The target was protein RnfH from Burkholderiales.

Target sequence: MAQADMVRISVCYARPDSVFLKEFDVLQGTTIAAAIVSSGVQQVCPEIDPSTMRVGIYGKLKTPDTVVRTGDRVEIYRALTADPKLARRRRVQKTRESGTREGQKWLRGGA

Starting nanobody, numbered sequentially rather than by an antibody scheme: QLQLVESGGGLVQPGGSLRLSCAASGFTGSNNYMAWVRQPHGKGLEYIAQIFSNSKYYYYSDSVKGRFTISRDNAKNTLYLQMNSLKPEDTAMYYCAKSQEEGGKYRWYKGQGTQVTVSS

The predicted pose of the binder on its target:
Amino acid sequence: MAQADMVRISVCYARPDSVFLKEFDVLQGTTIAAAIVSSGVQQVCPEIDPSTMRVGIYGKLKTPDTVVRTGDRVEIYRALTADPKLARRRRVQKTRESGTREGQKWLRGGA
Amino acid sequence: QLQLVESGGGLVQPGGSLRLSCAASGFTGSNNYMAWVRQPHGKGLEYIAQIFSNSKYYYYSDSVKGRFTISRDNAKNTLYLQMNSLKPEDTAMYYCAKSQEEGGKYRWYKGQGTQVTVSS
Repeated sequence: MAQADMVRISVCYARPDSVFLKEFDVLQGTTIAAAIVSSGVQQVCPEIDPSTMRVGIYGKLKTPDTVVRTGDRVEIYRALTADPKLARRRRVQKTRESGTREGQKWLRGGA
Repeated sequence: QLQLVESGGGLVQPGGSLRLSCAASGFTGSNNYMAWVRQPHGKGLEYIAQIFSNSKYYYYSDSVKGRFTISRDNAKNTLYLQMNSLKPEDTAMYYCAKSQEEGGKYRWYKGQGTQVTVSS
């Protein structure tokens, strides 16, 4: 059995009062989404919602299936958190814009 | 001695199913990830599925979502991959991988692989 080829990355997620930052090795070929799971950030920061999270590398938005490379800093950007009035407006707008068919499509594609 | 031994590969027709197993031995620690990665001939490794030791945290690539199911049996130190609706594009060497925490850092280990060939 051989030790696998690995790449060294970090995963970063900032809260108002703290930062999750973990530097670790992952298998070569690991995607951003898999790296986030491997980091354990969801165990520490349960507010992270995989269906809505935005992710990036060095401040640029990326798709979750982007393959990471050594030296990448994977960044998880917070979902909108709201004062109650703003959150209510945005939820209503998002639901109306999504529609039932678009919502069903996204749920099916997310599996 | 750390070991990962894959089995269950073979030749199958498109639309068929296979179940891969990976027996792990010599690993320590209870909090770890296991994964299936595959390598089509002449191509790089593709990370296809991952599961945490409590089976609560998992990942599937878009290429296998809805067709493949990863699972593990911690009492037997065994990882599984149920592969349904197989396509010629799934032809690859399939490797089991497992993480282990060593001295405050993780290292990954990969087995020798089992070949899956989907062909009519």

Nothing here was measured in the lab; both the structures and the effects on binding are computational predictions.

## Candidate 1: W108Q

The binder's Trp108 lay against target Met6, Val26 and Leu27 and shared a backbone hydrogen bond with Ala4. When W108Q was introduced, the prediction was looser binding. The variant could not be placed reliably, but a smaller, polar glutamine would probably cover this hydrophobic patch less well than an indole ring. The starting design remained the incumbent.

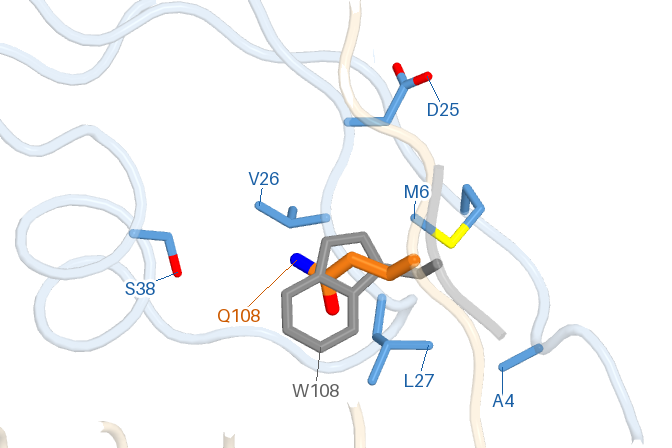
W108Q, with the old side chain in gray, the new one in orange, and target residues including Met6, Val26 and Leu27 in blue. Here and below, any dashes link polar atoms that lie close in one sampled model; the text counts only contacts that most of the models share.

## Candidate 2: Y106I

Binder Tyr106 only grazed target Lys22 and Asp25. In the Y106I mutant, predicted binding was enhanced. Isoleucine made similarly faint contact, now with Met6 and Asp25. A compact aliphatic group may sit more comfortably beside the hydrophobic patch, though such marginal contacts hardly explain the gain. Y106I was carried forward.

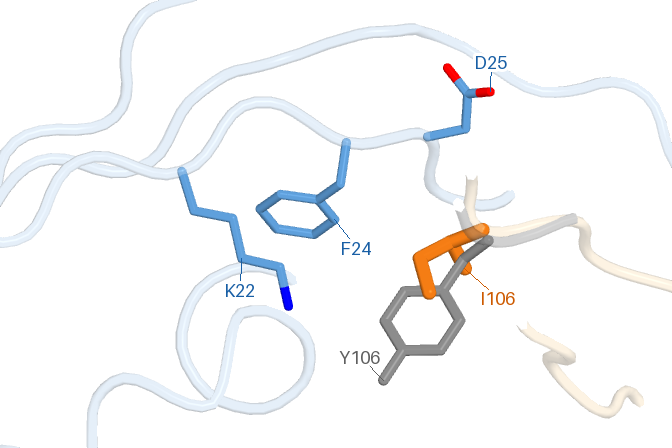
Y106I beside target Lys22, Phe24 and Asp25.

## Candidate 3: Y109E

Tyr109 of the binder rested on Met1 and Gln3 at the target's N-terminus. The model said Y109E greatly weakened the interface, and it offered no dependable pose. Glutamate lacks the broad ring that supported this stretch, and a charge beside methionine was probably a poor substitute.

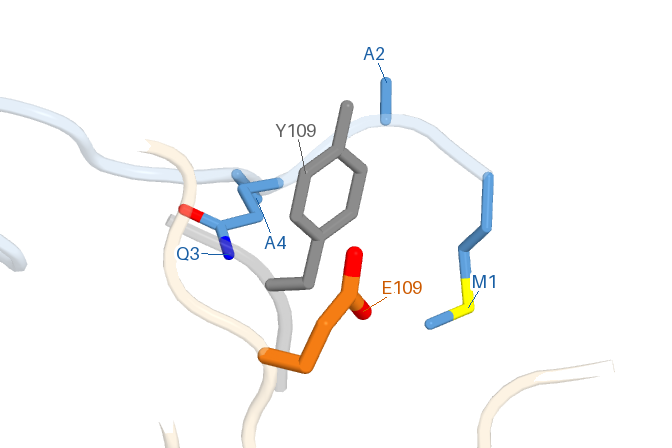
Y109E with target Met1, Ala2, Gln3 and Ala4.

## Candidate 4: Y59F

Binder Tyr59 hydrogen-bonded to target Thr31 and leaned on the helical residues Ala33, Ala34 and Val37. What Y59F produced was weaker predicted binding. Its geometry was uncertain, but the mutation removes only the hydroxyl, so losing the bond to Thr31 was the likeliest cause.

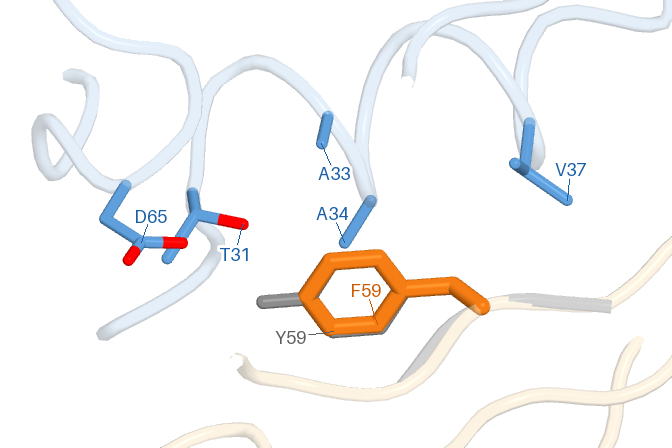
Y59F laid onto the earlier design's pose, with target residues including Thr31, Ala33, Ala34 and Val37.

## Candidate 5: R107W

The binder's Arg107 both packed against target Gln3 and hydrogen-bonded to it. The computed result for R107W was weaker binding. No trustworthy pose emerged. Presumably a rigid indole could not reproduce the polar contact made by arginine, which is long, flexible and rich in hydrogen-bond donors.

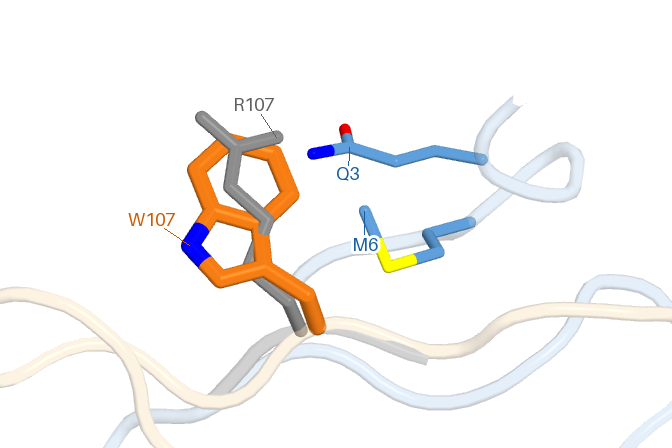
R107W near target Gln3 and Met6.

## Candidate 6: Y33H

Binder Tyr33 sat against target Val37 and Ser38, with a hydrogen bond to the Val37 backbone. With Y33H introduced, modelled binding became far looser. The new contacts could not be assigned, but histidine is shorter than tyrosine and may have been unable to reach that backbone while covering the helix.

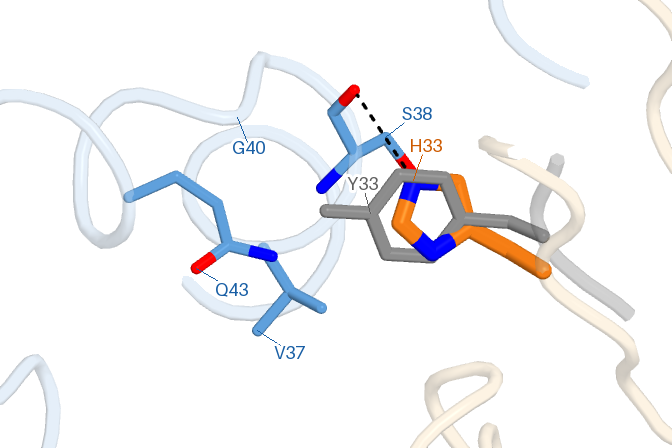
Y33H with target Val37, Ser38, Gly40 and Gln43.

## Candidate 7: N54K

Asn54 of the binder had no consistent contact with the target. For the N54K mutant, predicted binding was sharply diminished, and the complex had no well-defined arrangement. The contacts did not explain this. Asparagine often supports tight turns, so a change in the binder's loop shape was one possibility.

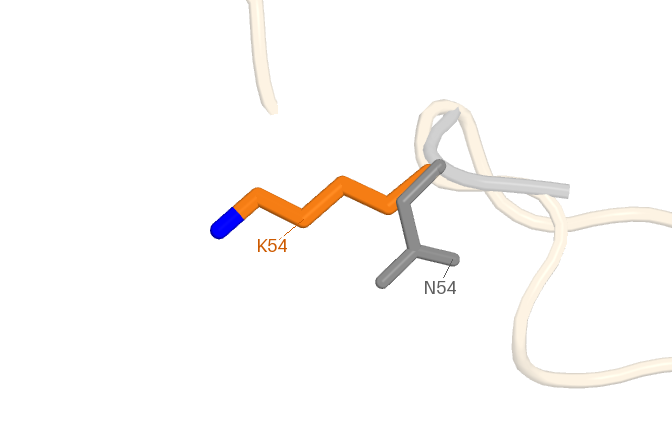
N54K laid onto the earlier design's pose, with no target residue close enough to draw.

## Candidate 8: Y109R

This mutation put a positive charge in place of binder Tyr109, the ring lying on target Met1 and Gln3. According to the model, Y109R severely weakened the interface. No reliable placement was found. Since glutamate and arginine both fared badly, the loss of aromatic packing was a better explanation than the sign of the charge.

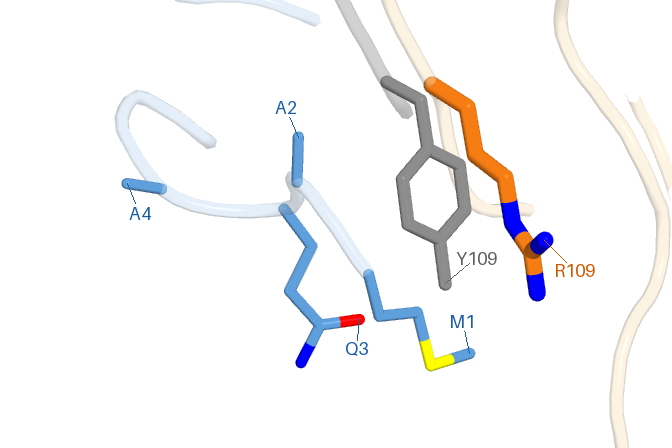
Y109R alongside target residues Met1 through Ala4.

## Candidate 9: Y57R

Binder Tyr57 lay across Gln42 and Gln43 on a helical stretch of the target. Y57R produced much weaker predicted binding, without a credible pose to inspect. Arginine can hydrogen-bond to glutamine in principle, but its length or charge may have been hard to accommodate here.

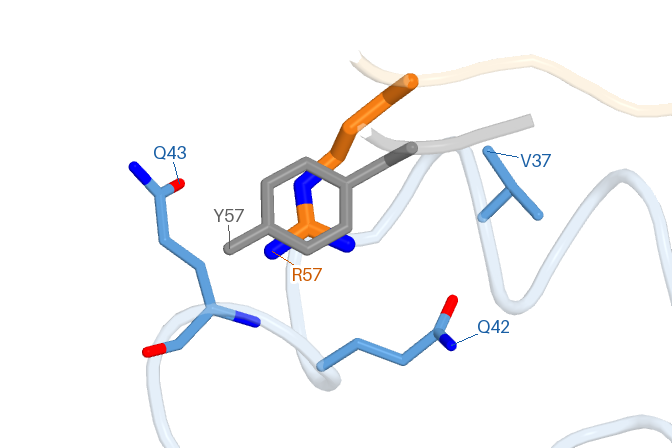
Y57R with target Val37, Gln42 and Gln43.

## Candidate 10: Y58H

The binder's Tyr58 only brushed target Val37. For Y58H, the computation gave weaker binding. Histidine kept that light touch, while elsewhere binder Trp108 lost a hydrogen bond that it made to the target's Asp25 backbone in the incumbent. This suggested an indirect effect, perhaps a small shift in how the nanobody was seated.

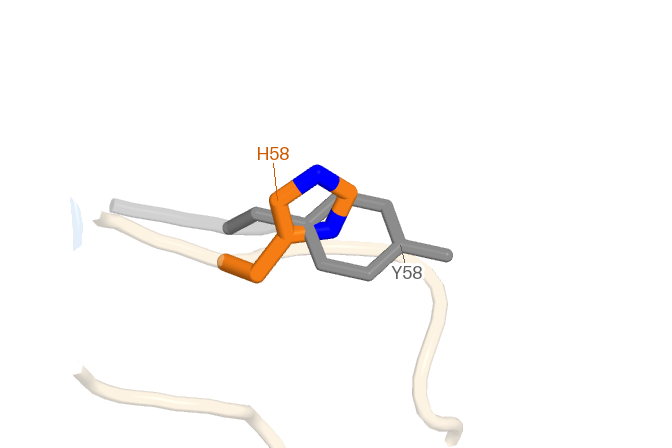
Y58H, with no target residue near enough to be shown.

## Candidate 11: W108M

In the incumbent, binder Trp108 covered target Met6, Val26 and Leu27 and hydrogen-bonded to the backbones of Ala4 and Asp25. Introducing W108M gave far looser predicted binding and left the pose unresolved. Taken with W108Q, this implied that neither polarity nor hydrophobicity alone was enough. The site probably suited the indole's combination of a wide, flat face and an NH donor.

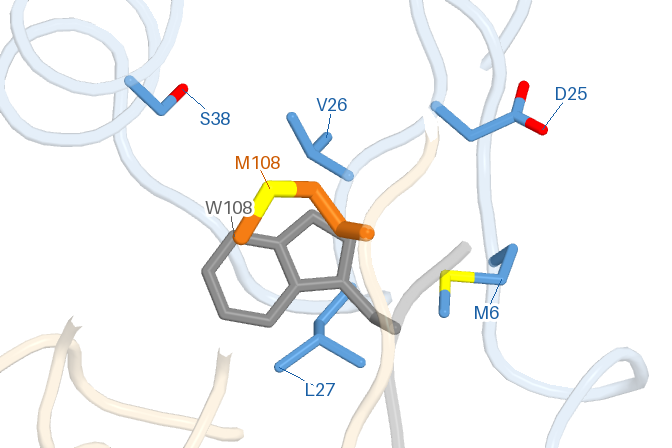
W108M among target residues including Met6, Asp25, Val26 and Leu27.

## Candidate 12: Q50N

Binder Gln50 formed a hydrogen bond with target Ser38. In the Q50N mutant, computed binding was enhanced. Asparagine gave up that bond and only skimmed Ala34, Val37 and Ser38, while binder Phe27 picked up contact with target Met1. The shorter amide may have let the surrounding surfaces fit better, outweighing the lost bond. Q50N joined Y106I in the incumbent.

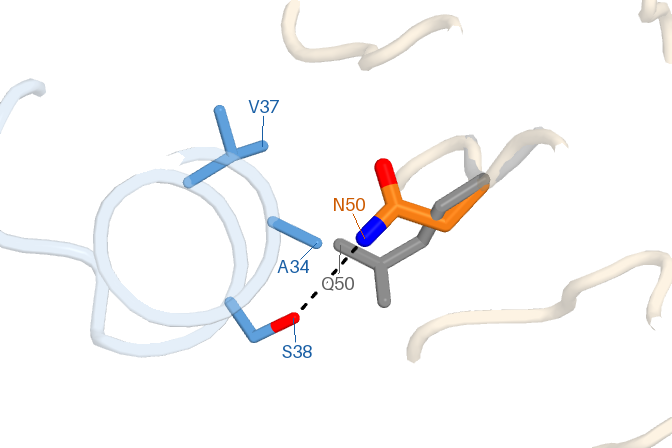
Q50N, with the old binder laid onto the new pose, beside target Ala34, Val37 and Ser38.

## Candidate 13: Y58I

In the new incumbent's structure, binder Tyr58 met the target's C-terminal region, resting on Trp106 and hydrogen-bonding to the Leu107 backbone. The model said Y58I weakened the interface drastically, and no pose could be trusted. Tyr58 had different neighbors in the previous incumbent, so those contacts deserved caution. With histidine also unfavorable, the tyrosine may have helped shape the binder's own surface.

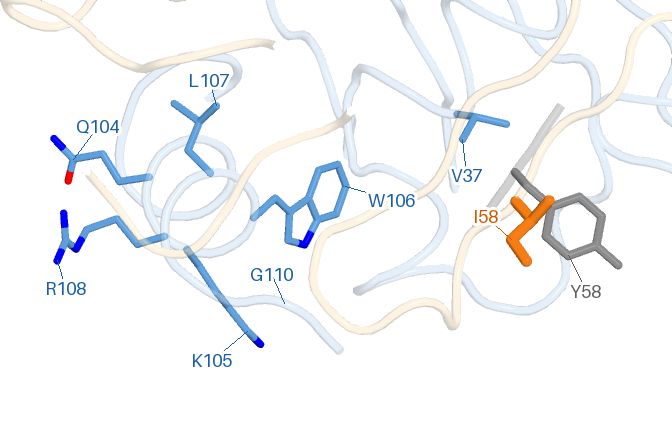
Y58I with target residues including Val37, Trp106 and Leu107.

## Candidate 14: F52S

The binder's Phe52 pressed against target Gln43. What F52S produced was much tighter predicted binding. Serine scarcely reached Gln43, but binder Asn50 now packed against target Ala34 and Val37, and binder Tyr47 against Gly29. Meanwhile, binder Phe27 lost its contact with Met1, and Tyr59 its contact with Val37. Removing a bulky ring from beside a polar residue plausibly let the helix settle differently. The incumbent became Q50N/F52S/Y106I.

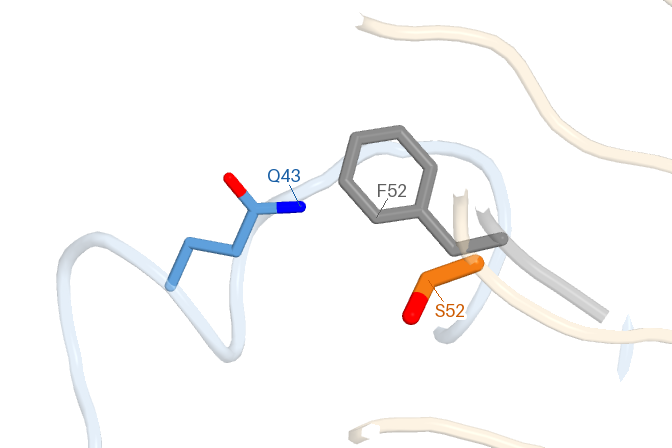
F52S next to target Gln43.

## Candidate 15: Y57N

Binder Tyr57 still lay on target Gln42 and Gln43. Computed binding for Y57N was essentially unaltered. Asparagine kept only the Gln42 contact, and binder Tyr33 lost a hydrogen bond it had been making to Gln43. A small, neutral amide was apparently acceptable against this polar surface, but the incumbent stayed.

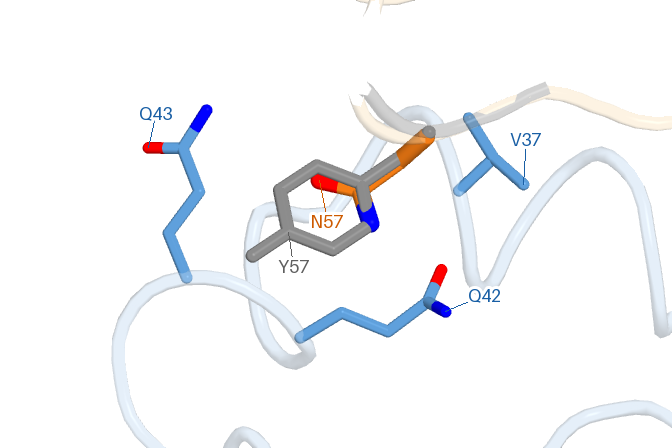
Y57N near target Val37, Gln42 and Gln43.

## Candidate 16: Y57H

Here histidine replaced binder Tyr57 against the same target glutamines. With Y57H introduced, predicted binding held about steady, and the mutation was not kept. The smaller ring contacted both Gln42 and Gln43. The position seemed to tolerate neutral polar groups better than a long cation, although arginine had been tried before Q50N and F52S were in place.

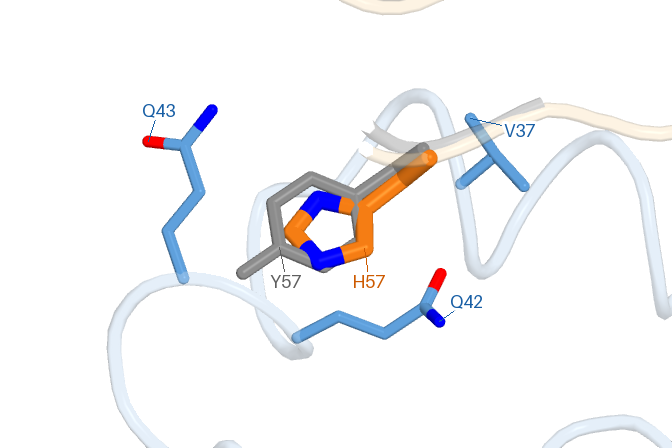
Y57H beside target Val37, Gln42 and Gln43.

## Candidate 17: Y33H

Y33H was now tried in the triple mutant, where binder Tyr33 covered target Val37 and Ser38 and hydrogen-bonded to Gln43 and the Val37 backbone. In this mutant, predicted binding was greatly diminished. Histidine retained only the packing against Ser38, supporting the idea that tyrosine's reach and hydroxyl mattered in both backgrounds.

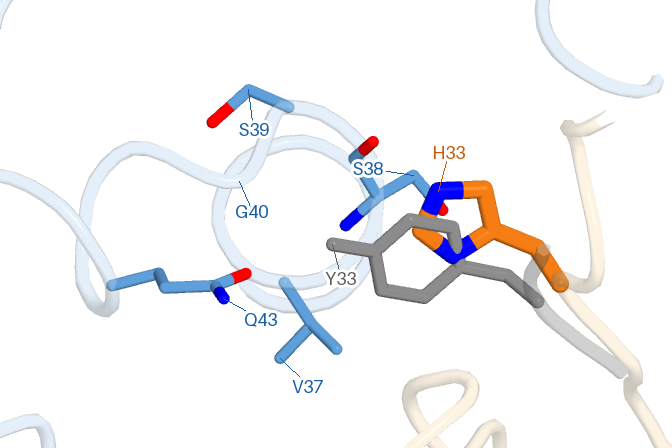
Y33H with target residues including Val37, Ser38 and Gln43.

The best design overall was Q50N/F52S/Y106I, which had a confidently modelled interface and was predicted to bind far better than the start.

Final sequence: QLQLVESGGGLVQPGGSLRLSCAASGFTGSNNYMAWVRQPHGKGLEYIANISSNSKYYYYSDSVKGRFTISRDNAKNTLYLQMNSLKPEDTAMYYCAKSQEEGGKIRWYKGQGTQVTVSS

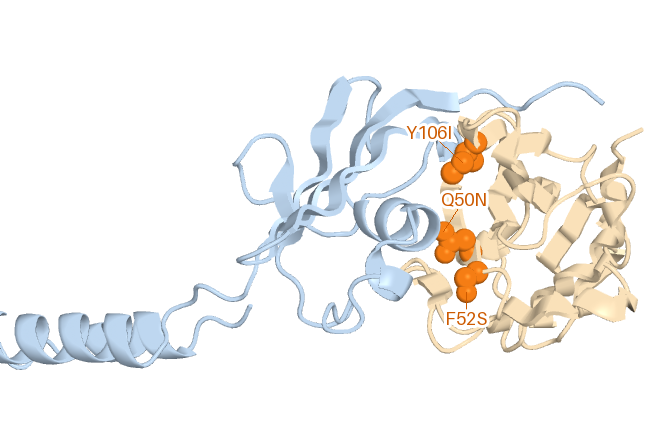
The final complex, with the target in pale blue, the binder in pale orange, and side chains that differ from the start as orange spheres.

For a binder to this face of RnfH, the predictions favored aromatic anchors on both the N-terminal region and the neighboring helix. On the N-terminal side, binder position 108 called for tryptophan, which covered target Met6, Val26 and Leu27 and bonded to the Ala4 and Asp25 backbones. Beside it, the preferences were tyrosine at 109 over target Met1 and Gln3, and arginine at 107 to bond with Gln3. On the helical side, binder positions 33 and 59 favored tyrosine, probably because it combined packing with hydrogen bonds, from Tyr33 to Val37 and Gln43 and from Tyr59 to Thr31. Binder Tyr47 bridged target Leu27 and Ala34 but was never varied.

Around these anchors, the predictions favored smaller side chains: asparagine at binder position 50, isoleucine at 106 and especially serine at 52. Position 57 accepted tyrosine, histidine or asparagine. They argued against shrinking the anchors, removing the Tyr59 hydroxyl, placing either charge at 109, or using arginine at 57 or tryptophan at 107. They also favored keeping binder Asn54 and Tyr58, where the replacements tried were costly even though target contact was absent or inconsistent.